Designing a minibinder against a DUF5067 domain-containing protein

The target was a DUF5067 domain-containing protein from Lachnospiraceae.

Target sequence: MPELESAIARSLNETCEFTKDGQSLYTVTITGVSFTDRRAVVDTEEPEKILLVTYTYQSLTDDPVLVDDMSFRCIINDTEVAPPYYLTDQVMPELSVRDQPVTAELAYNVPANTEKAALYLTNTSNPEGDSFLVTASSIQ

Starting binder sequence: MSEEKKREILKLLKFLSDIIFLSRNPARMIQDIVEESPEGDEAAKERIEWYLESLKRLSKVITATIEKIAEIANR

The two are predicted to dock like this:
Amino acid sequence: MPELESAIARSLNETCEFTKDGQSLYTVTITGVSFTDRRAVVDTEEPEKILLVTYTYQSLTDDPVLVDDMSFRCIINDTEVAPPYYLTDQVMPELSVRDQPVTAELAYNVPANTEKAALYLTNTSNPEGDSFLVTASSIQ
Amino acid sequence: MSEEKKREILKLLKFLSDIIFLSRNPARMIQDIVEESPEGDEAAKERIEWYLESLKRLSKVITATIEKIAEIANR
């Protein structure tokens, strides 16, 4: 992904603040990256491993925000973009009104040999603006 | 209908509702890009393709979930 070079580096539990014209709009914090045995009852393909990502976000303005899977790309082993996988019991994102934190989950179908994962975060309403690359020190 | 079957179907119906809700966002993003993009914008074409691929993926999950519900209901 050529856009990775402009992304701001972040770690787990470090706040990613999205701004526009110097004004803070909302925050996203990735709080966990792990492998899980949770599955969908409805599998269209059989996954090798499932990477589970937990995150929290909140609007900082009077405009509510929804941060869903469109804001994320999962990059494994520095090169491969992992496809999303939808767990039947996944905690889905909900609309965050001003200062109301929302916690949600994402899942990705990853190769069995996955050793590194990073989440590339963007604001889909301002794709030319802030972007972050969030790396986990280890995958639990 | 057994209680286990009811629980299974209700869980899948909630999942189906969530997936349908998620599918609205890629469609709106495509609409916005189409309305705002100048002629010949190659970056816009790539974004539209990405959102279309997301819709295709979600559509497969929706269809498979509907079929699973029907299968359980007919047991």

Every structure and binding outcome described here was predicted by computation, and none was measured.

The first candidate, A70E in the binder's second helix, was predicted to bind about as well as the starting sequence. Neither alanine nor glutamate kept a steady contact with the target, so the added charge had no evident partner. Binder T65 picked up a contact with target V42, but the parent sequence stayed as it was.

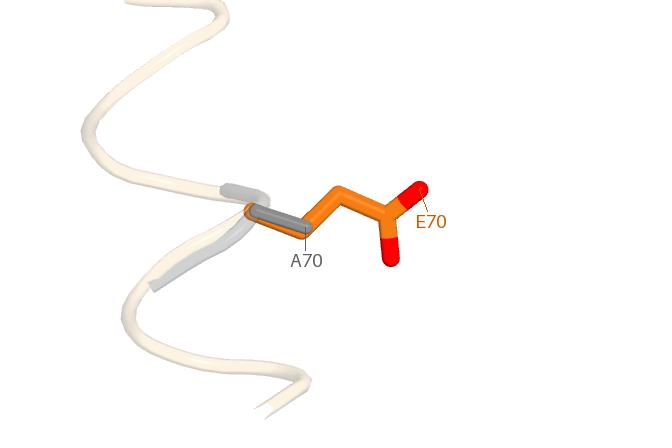
A70E, with no target residue near enough to draw; in the close-ups, the old side chain is gray, the new one orange and target residues blue. The close-ups each come from a single predicted structure, whose polar contacts are dashed; some don't hold up in repeat predictions, and the text doesn't count them.

For K68E, also in the second helix, the predicted effect was neutral. Lysine had rested against target V41 and V42, while glutamate touched only V42. Valines offer no charge to pair with, which may be why the reversal mattered so little.

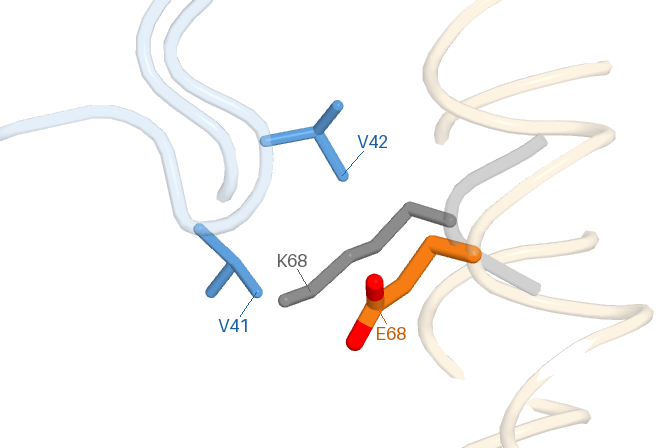
K68E with target V41 and V42.

D18I, in the first helix, was predicted to bind worse. Aspartate had lain against target M92, and a hydrophobic side chain might seem a natural partner for methionine. With isoleucine, however, the binder could not be placed reliably, so there were no trustworthy new contacts to explain the loss. The parent sequence kept D18.

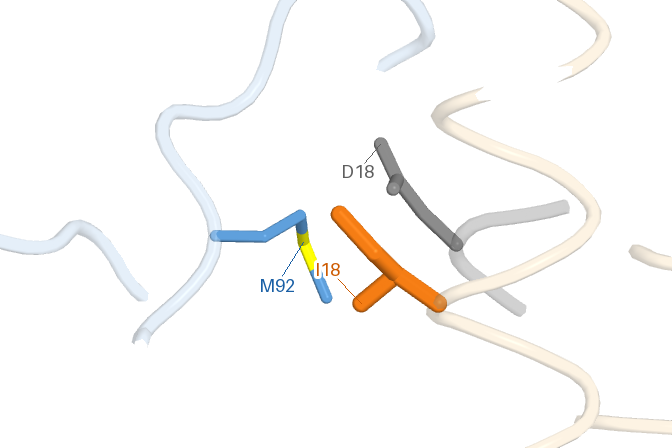
D18I with target M92.

A64V, in the second helix, left predicted binding essentially unchanged. Alanine had only grazed target V42 and T44, and the larger valine settled against both. The fuller contact brought no clear benefit, and the mutation was not kept.

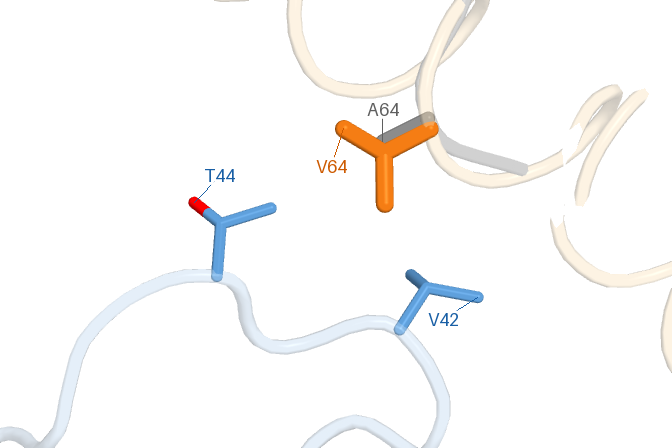
A64V with target V42 and T44.

L58K, in the second helix, produced a large predicted gain. Leucine had simply leaned on target Y86. Lysine preserved that contact, hydrogen-bonded to Y86 and formed a salt bridge with target D69, while binder L22 gained a contact with target P93. Lysine probably suited this spot because its hydrocarbon stem could lie along an aromatic ring while its charged tip reached a carboxylate. This candidate became the parent sequence.

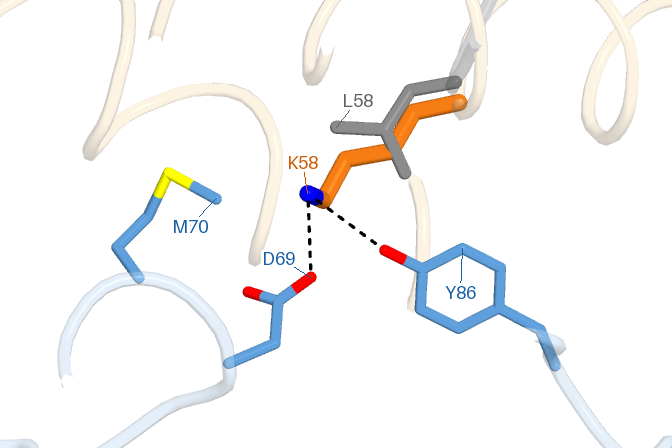
L58K with target D69, M70 and Y86.

W50F, in the second helix, was neither favored nor disfavored by the calculation. Tryptophan had touched target M70 and R73, and phenylalanine retained only R73. The smaller ring was apparently sufficient, but it offered no advantage, so W50 stayed.

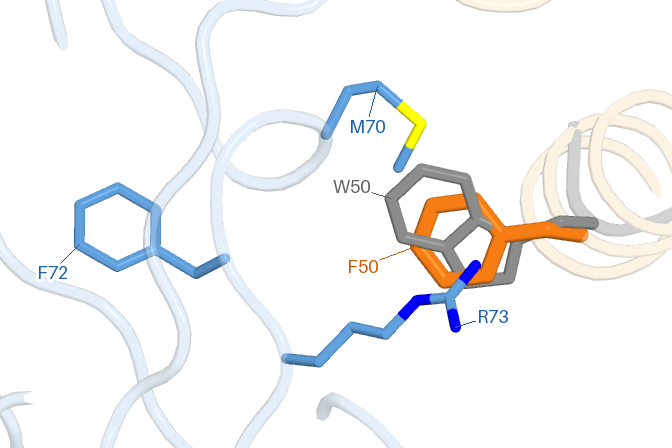
W50F with target M70, F72 and R73.

With F15Y, in the first helix, predicted binding stayed about level. Phenylalanine had nestled among target Y86, L87, T88 and M92. Tyrosine kept Y86 and L87, exchanged the others for V41, and hydrogen-bonded to the backbone of Y86. Binder L22 and N25 added contacts, but binder K58 lost its hydrogen bond to target Y86. These changes may have offset one another, and F15 was retained.

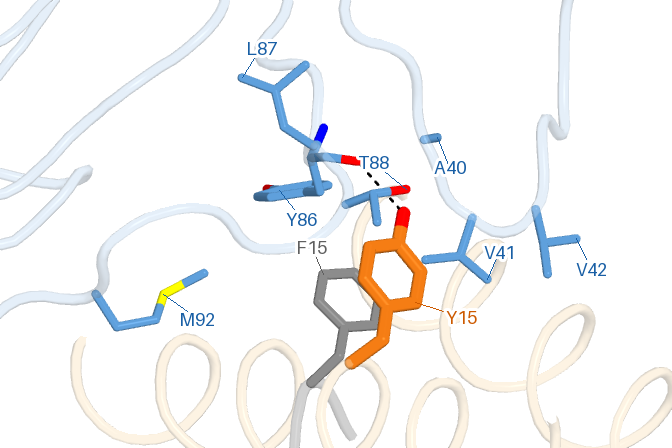
F15Y with target V41, Y86, L87, T88 and M92.

The next candidate, S54A in the second helix, was predicted to bind much like the parent sequence. Both small side chains sat against target M70, suggesting that the serine hydroxyl contributed little. The mutation was not carried forward.

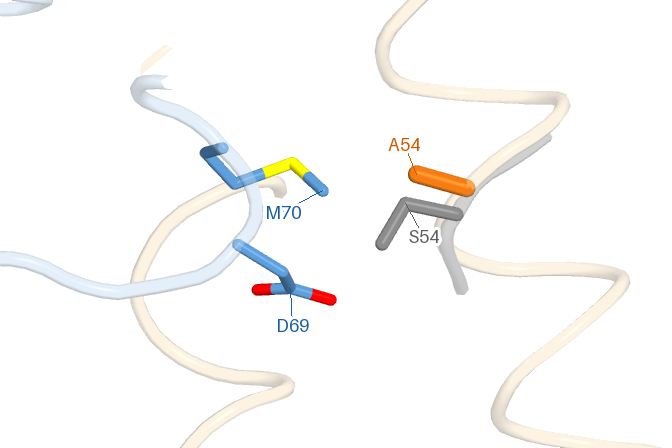
S54A with target D69 and M70.

K58M was disfavored by the calculation. Methionine still lay against target Y86, but it made neither the hydrogen bond to that residue nor the salt bridge with target D69. Binder N25 gained a contact with target D68, while binder L22 lost target P93, and binder W50 and S54 lost target M70. Methionine is long and flexible like lysine but uncharged. Since both it and leucine fared worse than lysine, the charged tip was probably what mattered, and K58 stayed.

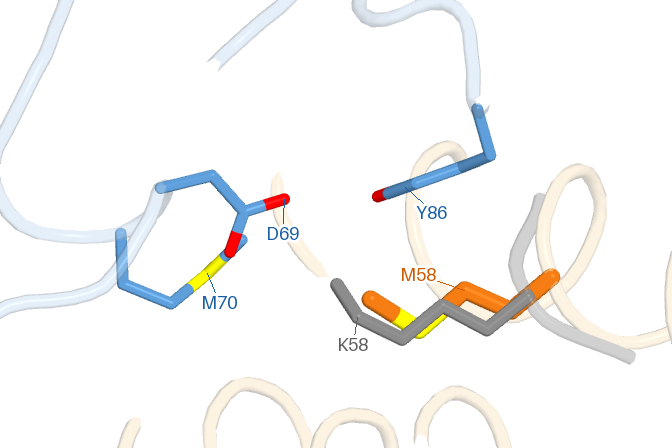
K58M with target D69, M70 and Y86.

For K11Q, in the first helix, the predicted effect was negligible. Lysine had only brushed target T88, whereas glutamine made fuller contact, and binder R57 formed a salt bridge with target E45. Those additions did not translate into a gain, and the parent sequence was unchanged.

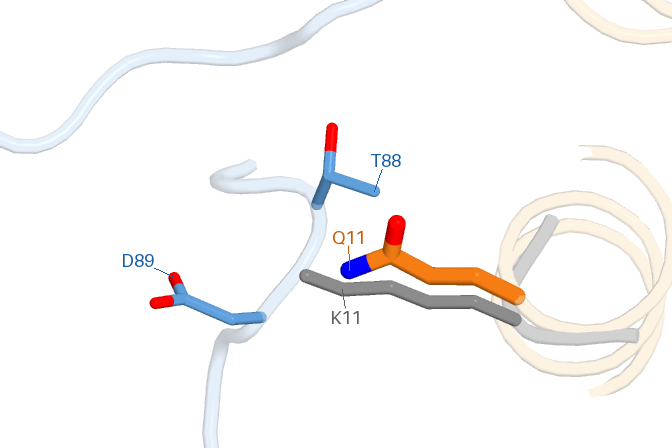
K11Q with target T88 and D89.

A64V, now made in the parent sequence containing K58, again gave no appreciable predicted change. Here alanine already touched target V42, and valine did the same. Extra bulk seemed to add little in either background, so A64 remained.

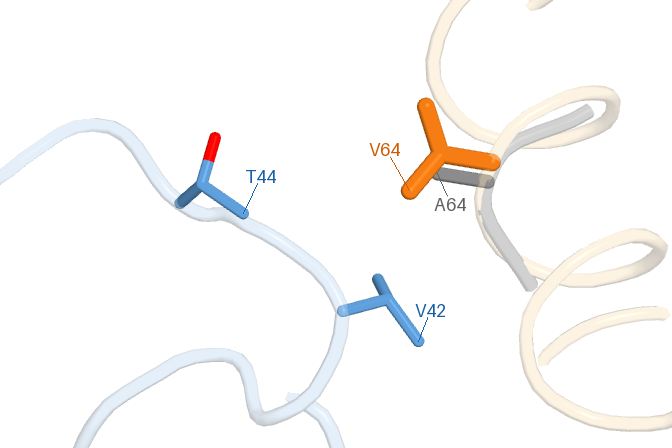
A64V with target V42 and T44.

N25D, in the first helix, was predicted to bind about equally well. Asparagine had hydrogen-bonded to target D68, whereas aspartate put a negative charge near that carboxylate, and binder K58 also lost its hydrogen bond to target Y86. Like charges normally repel, so the contacts did not explain the absence of a penalty. They did hint that neither lost hydrogen bond was essential. The mutation was set aside.

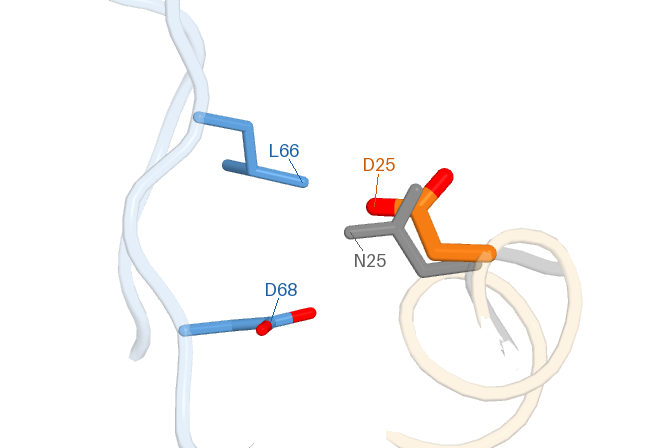
N25D with target L66 and D68.

F15V resulted in a predicted loss. Where phenylalanine had spanned target Y86, L87, T88 and M92, the short, branched valine reached only T88. Given that tyrosine had been tolerated, this position appeared to need a large side chain, plausibly an aromatic one, to cover the target's loop. The parent sequence kept F15.

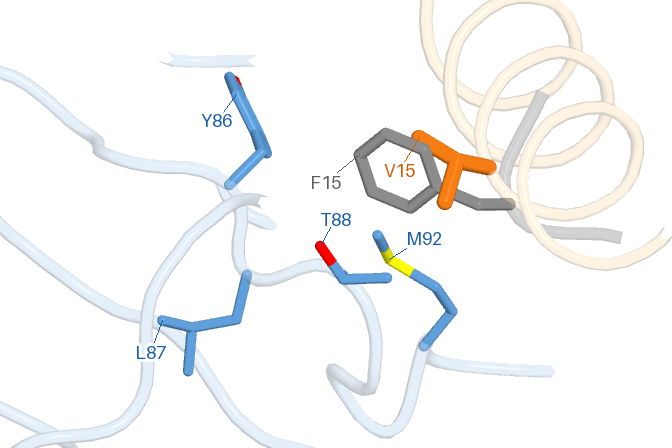
F15V with target Y86, L87, T88 and M92.

N25H was predicted to bind better. Like asparagine, histidine hydrogen-bonded to target D68, but it also hydrogen-bonded to target T124 and fitted against D68, M70 and T124. Binder A64 lost its contact with target V42. The imidazole ring offers both polar nitrogens and a flat surface, and the gain probably came from linking parts of the target that the shorter asparagine and aspartate had not joined. This candidate, carrying H25 and K58, became the parent sequence.

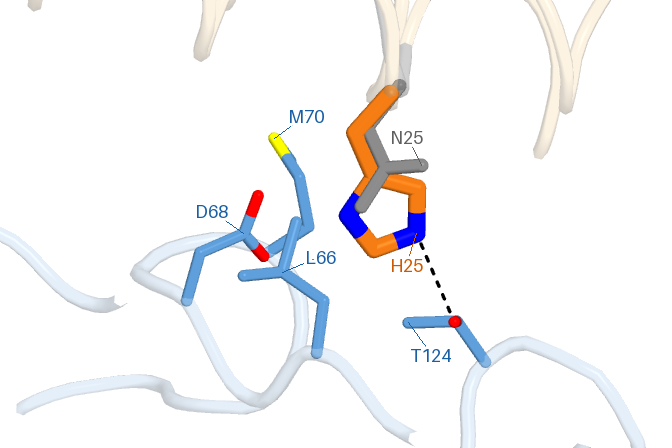
N25H with target L66, D68, M70 and T124.

R57K, in the second helix, made little difference to predicted binding. Arginine had lain against target P84 and Y86. Lysine kept Y86, gave up P84 and formed a salt bridge with target E45, while binder L12 lost its contact with target V41. As with K11Q, a bridge to E45 came without a net benefit, and R57 stayed.

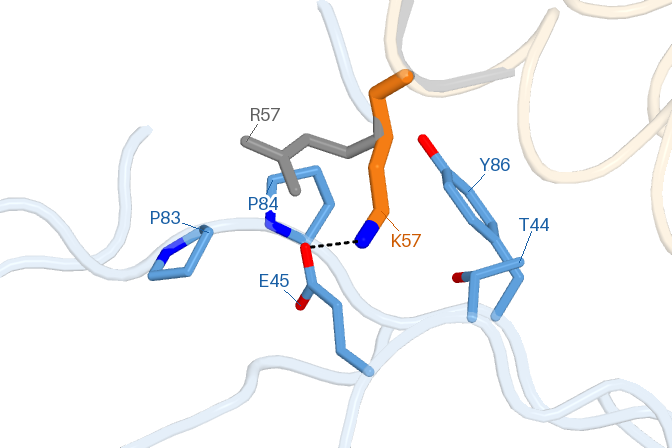
R57K with target E45, P84 and Y86.

For P26F, in the first helix, the predicted effect was strongly negative. Proline had touched target M70, and phenylalanine spread across D68, D69 and M70. The neighboring binder H25, however, lost its hydrogen bond to D68 and its packing with D68 and M70, picking up target L66 instead. The bulky ring likely displaced the histidine and put a nonpolar surface against acidic residues, though losing proline's backbone constraint may also have mattered. The mutation was dropped.

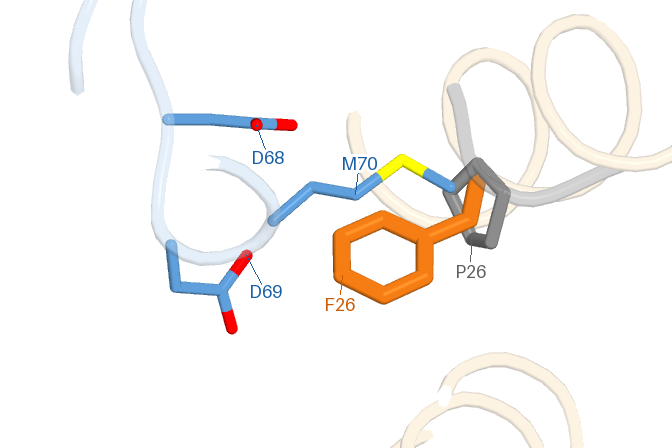
P26F with target D68, D69 and M70.

W50F, made in the parent sequence containing H25 and K58, was once more predicted to be neutral. As before, tryptophan reached target M70 and R73 while phenylalanine reached only R73, suggesting that this position's contact with M70 was dispensable. W50 was retained.

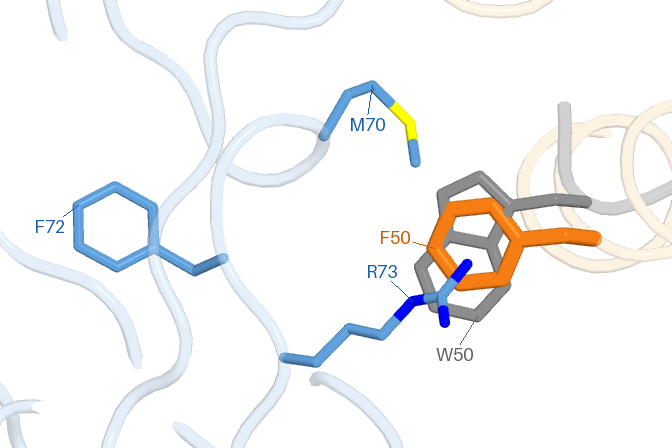
W50F with target M70, F72 and R73.

The best design overall carried L58K and N25H. It was predicted to bind far better than the starting sequence, and its interface was modelled with confidence.

Final binder sequence: MSEEKKREILKLLKFLSDIIFLSRHPARMIQDIVEESPEGDEAAKERIEWYLESLKRKSKVITATIEKIAEIANR

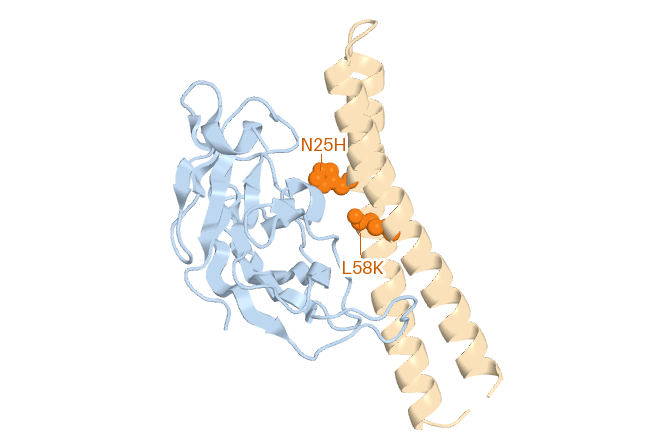
The final complex, with the target in pale blue, the binder in pale orange and the side chains that differ from the start as orange spheres.

Taken together, the predictions favored a binder that met the target's acidic D68 and D69 with polar side chains long enough to pack as well. At binder position 58 they favored lysine, which paired with target D69 while lying along Y86. At position 25 they favored histidine, which linked target D68 to T124 and touched M70. Position 15 did best with an aromatic ring against target Y86 and L87, and position 26 with the compact proline beside target M70. Binder I19, L22, M29, R47 and Y51 also contacted the target, but their preferences went untested.

The calculation tolerated the substitutions tried at binder positions 11, 50, 54, 57, 64, 68 and 70 without rewarding them. It argued against an uncharged hydrophobic residue at 58, a small side chain at 15, isoleucine in place of D18 and, most strongly, a bulky ring at 26 that crowded the contacts of H25.